# Reading an antibody interface on a nematode globin domain

The target is a globin family profile domain-containing protein from Strongyloidea, possibly just one domain of it: MAEQEEVAKICEEYQKVADKYGLFERMFIQLFLEEEVELSVHFGLDNLKEDELRKDQRFRTHVGKFQRFLTGIMEMLSKGPDQAENIVQVLR

The starting binder is an antibody Fv: VH: QVQLQQPGAELVMPGASVKLSCKASGYASTLHDMHWVKQRPGEGLEWIGEINMYDAYRNDNQKFKGKATLTVDKSSSTAYMQLSSLTSEDSAVYYCAREKFSIRPPSTMEYWGQGTSVTVSS VL: DIQMTQSPSSLSASLGGKVTITCKASQDIYKALAWYQHKPGKGPRLLIHYTSTLEPGIPSRFSGSGSGRDYSFSISNLEPVDIATYYCLQNSLGFTFGAGTKLELK

Folding the sequences together gives this model.
């Protein structure tokens, strides 16, 4: 009950984000430059500054794939508890 | 376990179109990208493009623009590729393959169908 | 567009031997390179991703290495089941296969 209401609120807030790409672009910039710099090595992006990352096609491709993946998960969650079993299987 | 089902063969006339299917089985198959790959007899593998199974976002090899059109039906977990204006150059085996998203460096095509053999006759 | 030059186009080797296949990219691909095995009548099989990471269930006699534009793939202790065509694939920017290497046993 409370968990379902919390999930519904999260999905609703996510759906309100007008620029989902920009949200995840900022997130990956922070991860690559500050919090999880080893990820940038795996993409060959560890020598780029923020302005260069925003223009790099490899970076943009990954951000786009992440945004699409998470949007799909959020839509499955918004369809109710029957979808929770499908999501659990993906994560396992 | 992920399985990709493709029809075994298609025989088509020159100038016609054909729509090839790739049905993904297993849970949450709509969360990943589906790729298409061409192989002509005696030749190597050639990447055609990819489509996101959830929102139909495409990344196409420019060589196949106008020839190959990728679509999806996420309710049936089925990806499609339509080949138009068929010529003998289009006679080939066509594979679908699934890419699983990963937050680490670029994922690749992990699971493959058995391929559909397209023969453009006469 | 990233071009991939795979060498050699064919190989003949003895059981128990070792072979090496190379791929050269037209530009830096930052280790985003995979190796596939392809046998007639079946879909390709992913062996190695990210230059050197073996897929689950792939024997350790398969190996990969490289950086920048230059990449290598080796099979040691060759077995009859290794008869196949092998392809590299770059997945740094778009997707480009090498032309393939057909492996035969002497």
């Amino acid at each position: 009950m409370a968990e379902q209401e919390e999930v519904a609120k999260i999905c609703e807030e996510y759906q309100k984000v007008a620029d989902k790409y920009g949200l995840f672009e900022r997130m990956f910039i922070q991860l690559f430059l500050e919090e999880e710099v080893e990820l940038s090595v795996h993409f060959g992006l560890d020598n780029l500054k923020e302005d260069e990352l925003r223009k790099d096609q490899r970076f943009r491709t990954h951000v786009g794939k992440f945004q699409r993946f998470l949007t799909g998960i959020m839509e499955m969650l918004s369809k109710g508890p029957d979808q929770a079993e499908n999501i659990v299987q993906v994560l396992r | 376990q992920v399985q990709l089902q493709q029809p075994g063969a298609e025989l088509v006339m020159p100038g016609a179109s054909v729509k090839l299917s790739c049905k993904a089985s297993g849970y949450a198959s709509t969360l990943h990208d589906m790729h298409w790959v061409k192989q002509r007899p005696g030749e190597g593998l050639e990447w055609i493009g990819e489509i996101n199974m959830y929102d139909a976002y495409r990344n196409d090899n420019q060589k196949f623009k106008g020839k190959a059109t990728l679509t999806v039906d996420k309710s049936s977990s089925t990806a499609y590729m339509q080949l138009s204006s068929l010529t003998s150059e289009d006679s080939a085996v066509y594979y679908c393959a699934r890419e699983k998203f990963s937050i680490r460096p670029p994922s690749t095509m992990e699971y493959w169908g058995q391929g559909t053999s397209v023969t453009v006759s006469s | 567009d990233i071009q991939m030059t795979q060498s050699p186009s064919s190989l003949s080797a003895s059981l128990g031997g070792k072979v090496t296949i190379t791929c050269k990219a037209s530009q830096d691909i930052y280790k985003a390179l995979a190796w596939y095995q392809h046998k007639p009548g079946k879909g390709p099989r992913l062996l190695i991703h990210y230059t050197s990471t073996l897929e689950p269930g792939i024997p350790s006699r398969f190996s990969g290495s490289g950086s920048g534009r230059d990449y290598s793939f080796s099979i040691s202790n060759l077995e009859p089941v290794d008869i196949a065509t092998y392809y590299c694939l770059q997945n740094s920017l778009g997707f480009t296969f090498g032309a393939g290497t057909k492996l035969e046993l002497k």

The site is mostly helical. It includes a hydrophobic stretch (Phe66, Phe69, Ile73, Met76 and Val90), the charged residues Lys65, Arg68 and Glu75, and a region around His42 and Phe43. At the start, VH makes most of the contacts, while VL meets His42, Phe43, Gly44, Gln57 and Arg58.

Binder residues are marked VH or VL, and all others belong to the target. Numbering is sequential along each chain rather than following an antibody scheme. The structures and effects on binding are computed, so treat them as plausible estimates, not measurements.

## CDR-H3 and its surroundings

The first variant carries VH I103F, and it is probably a stronger binder than the starting design. VH Ile103, in CDR-H3, only grazes Phe28, Leu39, Phe43 and His62. The phenylalanine packs against Phe28, Leu39 and Phe66, and its backbone hydrogen-bonds to His62. The larger ring seems to fill hydrophobic space that isoleucine leaves open. Although VH Tyr27 loses contact with Val90, this variant becomes the best design so far.

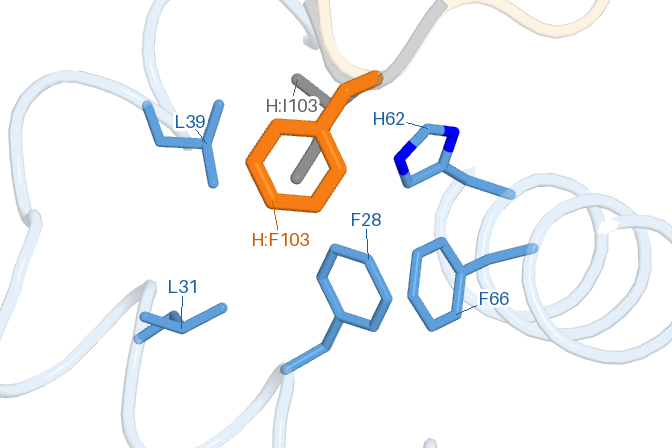
VH I103F near target Phe28, Leu39, His62 and Phe66, with the old side chain gray, the new one orange and target residues blue. Each close-up shows one of several predicted models, with close polar atoms joined by dashes; the text counts only contacts that most of the models share.

VH N52D with VH P106K likely makes a far poorer binder than the best design so far, and neither is kept. In CDR-H2, VH Asp52 retains the asparagine's contact with Arg68 and adds a salt bridge. In CDR-H3, however, VH Pro106 rests on Phe43, whereas the lysine finds no stable partner. VH Phe103 also loses Leu39 and its hydrogen bond to His62, and VH Arg104 leaves His42, though VL Tyr50 gains a hydrogen bond there. Removing a rigid proline may unsettle the loop, but the paired replacements cannot be judged separately.

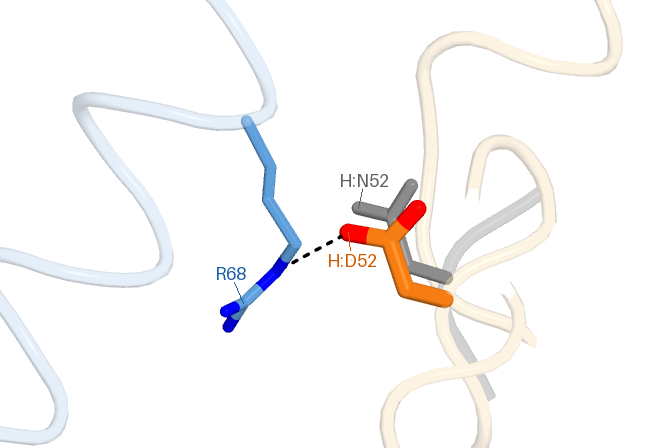
VH N52D beside target Arg68.

## The His42 region and the neighbouring loops

With VH P105Q and VL Y50T, predicted affinity stays about level with the best design so far. Proline and glutamine at VH 105 both merely brush His42 and Phe43. VL Tyr50, in CDR-L2, lies against His42, and the shorter threonine gives up that contact. Elsewhere, VH Arg104 trades His42 for a salt bridge to Glu36, while VH Tyr54 gains a hydrogen bond to Glu75 and VH Lys74 loses its salt bridge there. These shifts may offset one another, and the pair is set aside.

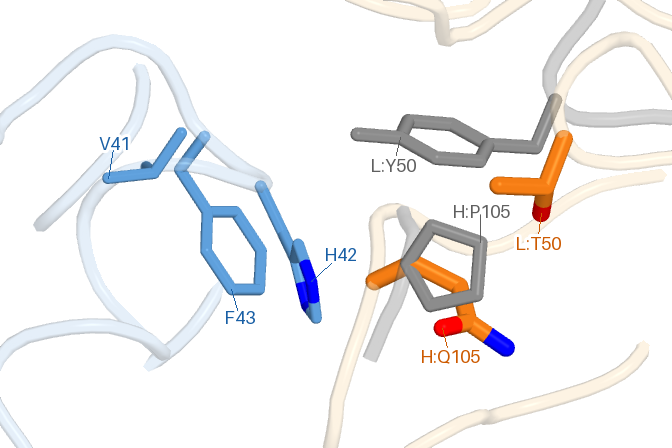
VH P105Q and VL Y50T near target Val41, His42 and Phe43.

The variant with VH D33E and VL Y50H is probably as good a binder as the best design so far. VH Asp33, in CDR-H1, forms a salt bridge with Lys65, while the longer glutamate simply packs against it. VL His50 preserves the ring contact with His42 and adds a hydrogen bond to its backbone. One polar interaction may be paying for another. Neither replacement is carried forward.

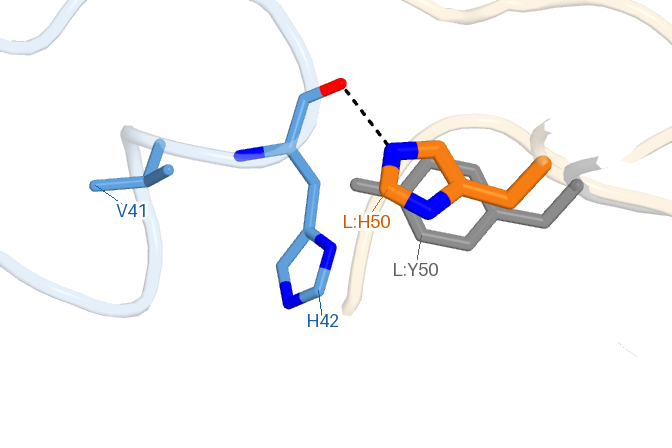
VL Y50H beside target Val41 and His42.

VH A56G is likely on par with the best design so far. Neither alanine nor glycine at this CDR-H2 position has a lasting contact with the target, so removing the methyl group presumably matters little. The alanine stays.

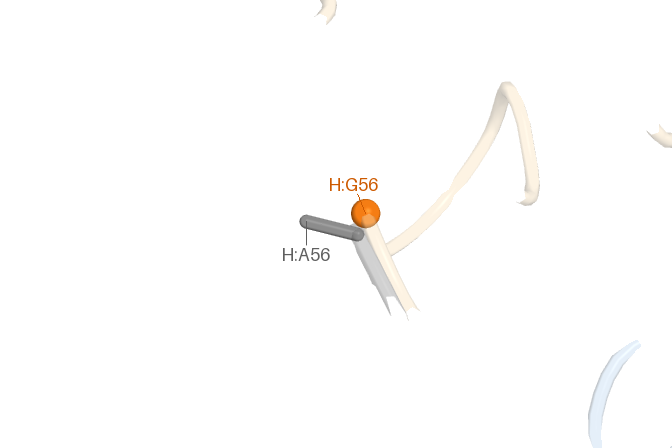
VH A56G, with no target residue close enough to be drawn.

For VH S102N with VL Y50I, predicted affinity falls relative to the best design so far, and both are dropped. Serine and asparagine at VH 102 each skim His62. VL Ile50 loses the tyrosine's contact with His42, and VH Ala28 leaves Met76, although VH Pro105 settles against Phe43 and His62. It is tempting to blame the missing tyrosine, but the threonine variant loses the same contact with no evident net cost. The contacts leave the cause unclear.

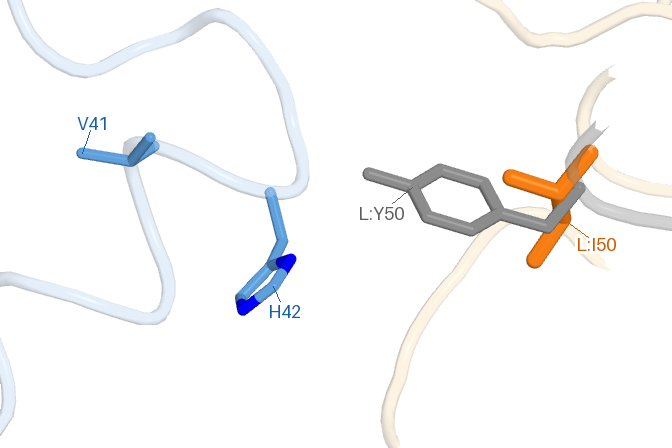
VL Y50I beside target Val41 and His42.

The VH R104E variant probably binds about as well as the best design so far. The arginine, in CDR-H3, packs against Leu39 and His42. Glutamate keeps Leu39, reaches Phe43 and hydrogen-bonds to His42. That the charge can be reversed suggests this position depends more on contact along the side chain than on the sign at its tip. The arginine is retained.

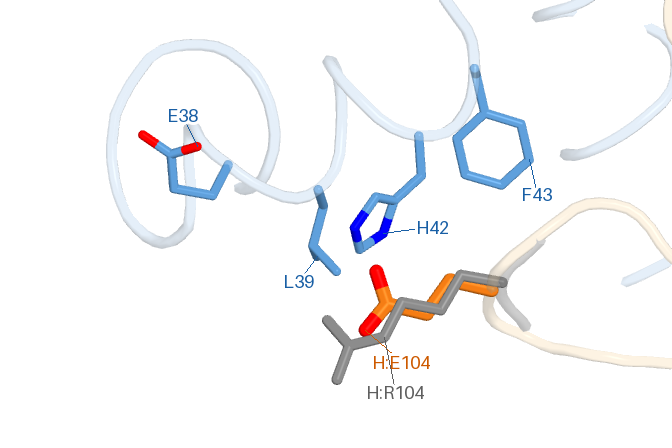
VH R104E among target Glu38, Leu39, His42 and Phe43.

## CDR-H1 facing Val90 and Lys65

VH H32Y likely gives a better binder than the best design so far, and takes its place. VH His32 makes only glancing contact with Phe69 and Val90. Tyrosine packs against Val90, and VH Lys100 now does too. A larger, more hydrophobic ring plausibly suits the valine better, enough to outweigh the loss of the VH Tyr54 contact with Gly72 and the VH Lys74 salt bridge to Glu75.

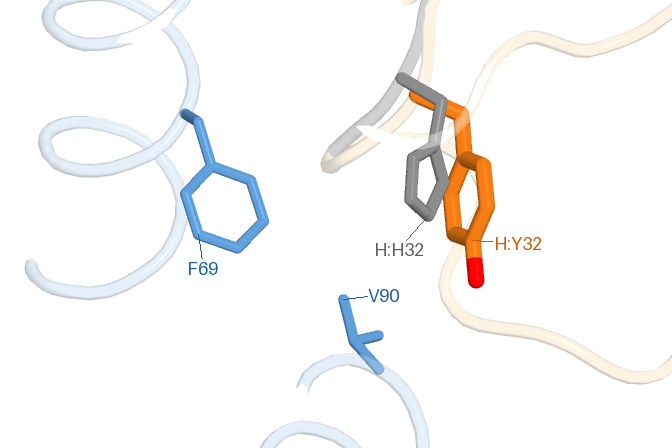
VH H32Y near target Phe69 and Val90.

With VH D33Q, predicted affinity holds level with the best design so far. Neutral glutamine lies against Lys65 without the aspartate's salt bridge, and VH Tyr27 picks up Asn86. VH Glu50 and VH Glu99 also pair with Lys65, which may make the aspartate's charge dispensable. The replacement is not adopted.

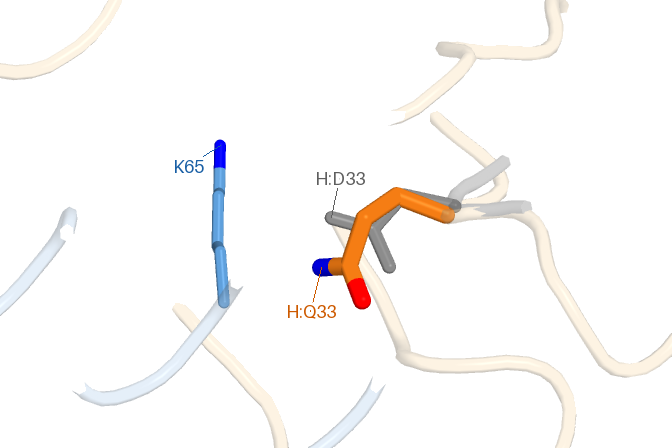
VH D33Q beside target Lys65.

## The light chain and CDR-H2

The variant combining VL Y50Q and VL S92Q is probably a weaker binder than the best design so far. VL Gln50 keeps only a faint contact with His42. In CDR-L3, where VL Ser92 hardly reaches Arg58, glutamine packs against it and hydrogen-bonds to the Phe43 backbone. Yet VL Tyr30 loses both Phe43 and Arg58, and VH Arg104 loses Phe43. The new contacts may displace more useful ones, though neither replacement is tested alone. Both are discarded.

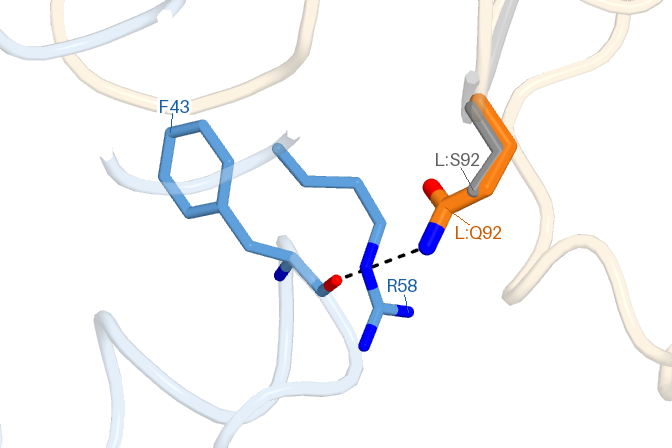
VL S92Q near target Phe43 and Arg58.

VH Y54H with VH Y57H is likely a match for the best design so far. In CDR-H2, VH His54 keeps the tyrosine's packing against Glu75 and hydrogen-bonds to it, while VH His57 rests on Arg68 as its predecessor does. Smaller polar rings appear adequate beside these charged residues. The tyrosines remain.

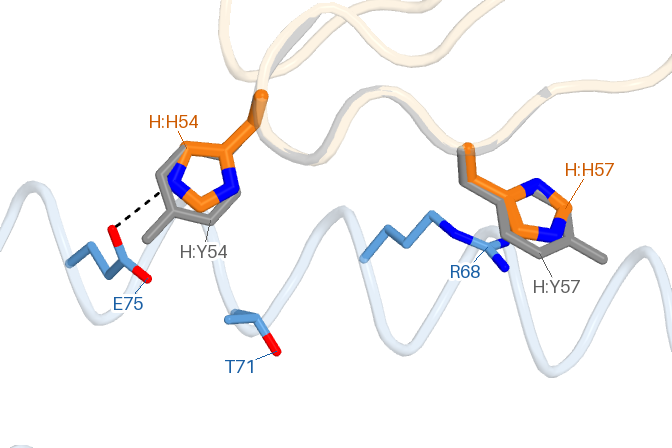
VH Y54H and VH Y57H near target Arg68, Thr71 and Glu75.

## CDR-H1 along the target helices

For VH A28P with VH T30I, predicted affinity rises above that of the best design so far, and both are carried forward. VH Ala28 contacts Met76, and proline extends that contact to Val90. VH Thr30 scarcely meets Met76, whereas isoleucine lies across Gly72, Glu75 and Met76. Both add nonpolar surface against a largely hydrophobic patch, and proline may also stiffen the loop. The credit belongs to the pair.

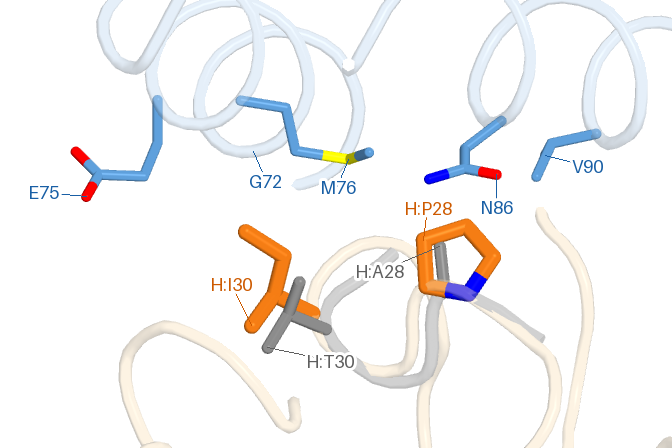
VH A28P and VH T30I near target Gly72, Glu75, Met76 and Val90.

The VH D33Y variant is probably just as good a binder as the best design so far. Tyrosine exchanges the salt bridge to Lys65 for packing, VH Glu99 adds packing against the same lysine, and VH Asp55 gains a salt bridge to Arg68. As with glutamate and glutamine, losing this particular ion pair seems affordable. The design keeps its aspartate.

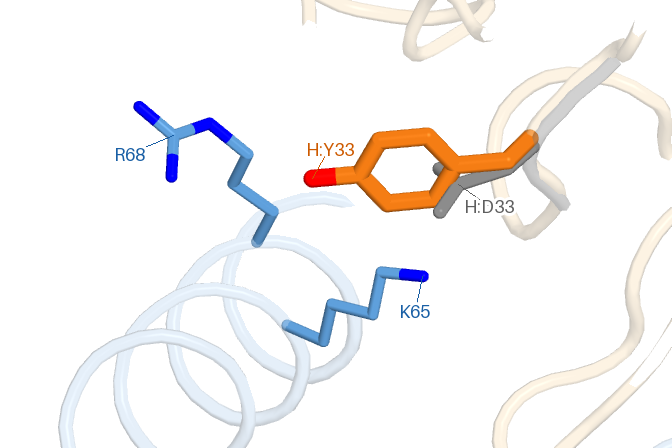
VH D33Y near target Lys65 and Arg68.

VH Y32F likely performs on par with the best design so far. Phenylalanine meets Val90 just as tyrosine does, suggesting that the ring does the work and the hydroxyl adds little. Tyrosine stays in place.

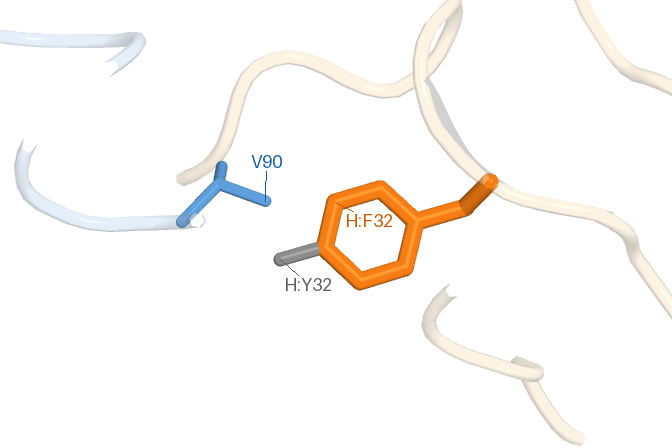
VH Y32F beside target Val90.

With VH Y32W, predicted affinity drops below that of the best design so far. Tryptophan still packs against Val90, but VH Lys100 loses that residue and VH Pro105 loses His42. The bulkier indole may push CDR-H3 out of position, and it is not kept.

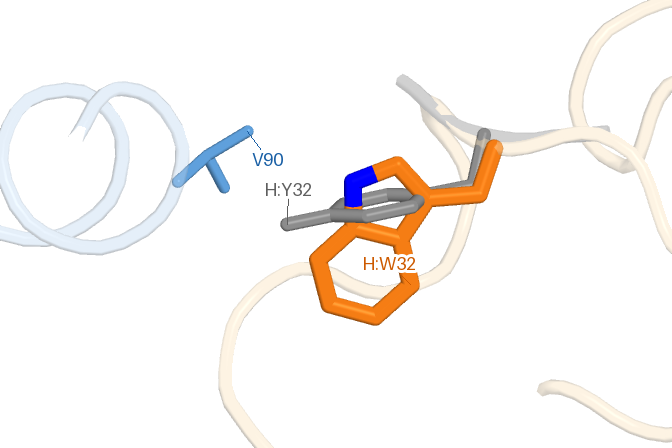
VH Y32W beside target Val90.

## The whole interface

The best design overall carries VH A28P, T30I, H32Y and I103F, with VL unchanged. It is predicted to bind far better than the starting design, and its interface is modelled with confidence.

Its sequence is: VH: QVQLQQPGAELVMPGASVKLSCKASGYPSILYDMHWVKQRPGEGLEWIGEINMYDAYRNDNQKFKGKATLTVDKSSSTAYMQLSSLTSEDSAVYYCAREKFSFRPPSTMEYWGQGTSVTVSS VL: DIQMTQSPSSLSASLGGKVTITCKASQDIYKALAWYQHKPGKGPRLLIHYTSTLEPGIPSRFSGSGSGRDYSFSISNLEPVDIATYYCLQNSLGFTFGAGTKLELK

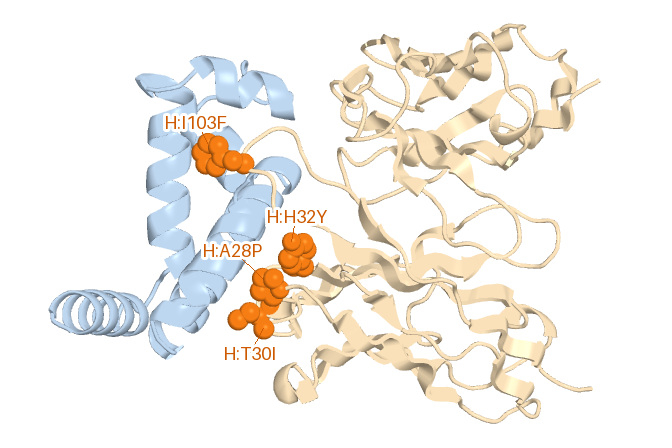
The final complex, with the target pale blue, the binder pale orange and side chains that differ from the start as orange spheres.

## What this target wants from a binder

The predictions favor well-fitted hydrophobic side chains in CDR-H3 and CDR-H1. Phenylalanine at VH 103 reaches Phe28, Leu39 and Phe66, beside VH Phe101 on His62, Lys65, Phe66 and Phe69. VH Pro28 and VH Ile30 join VH Leu31 in covering the surface around Gly72, Met76 and Val90. At VH 32, tyrosine or phenylalanine suits Val90 better than histidine or tryptophan.

The polar contacts look more forgiving. VH Asp33, Glu50 and Glu99 surround Lys65, but VH 33 also accepts neutral or aromatic side chains. VH 104 tolerates either charge, and VH 54 and 57 together accept histidine.

The predictions argue against excess bulk at VH 32 and against combinations that disturb the packing of VH Pro106 and VL Tyr30 around Phe43. Both VL Y50I and VL Y50Q occur in poorer pairs, so tyrosine is the cautious choice there. An added salt bridge or hydrogen bond is no assurance of a predicted gain when existing packing is lost along with it.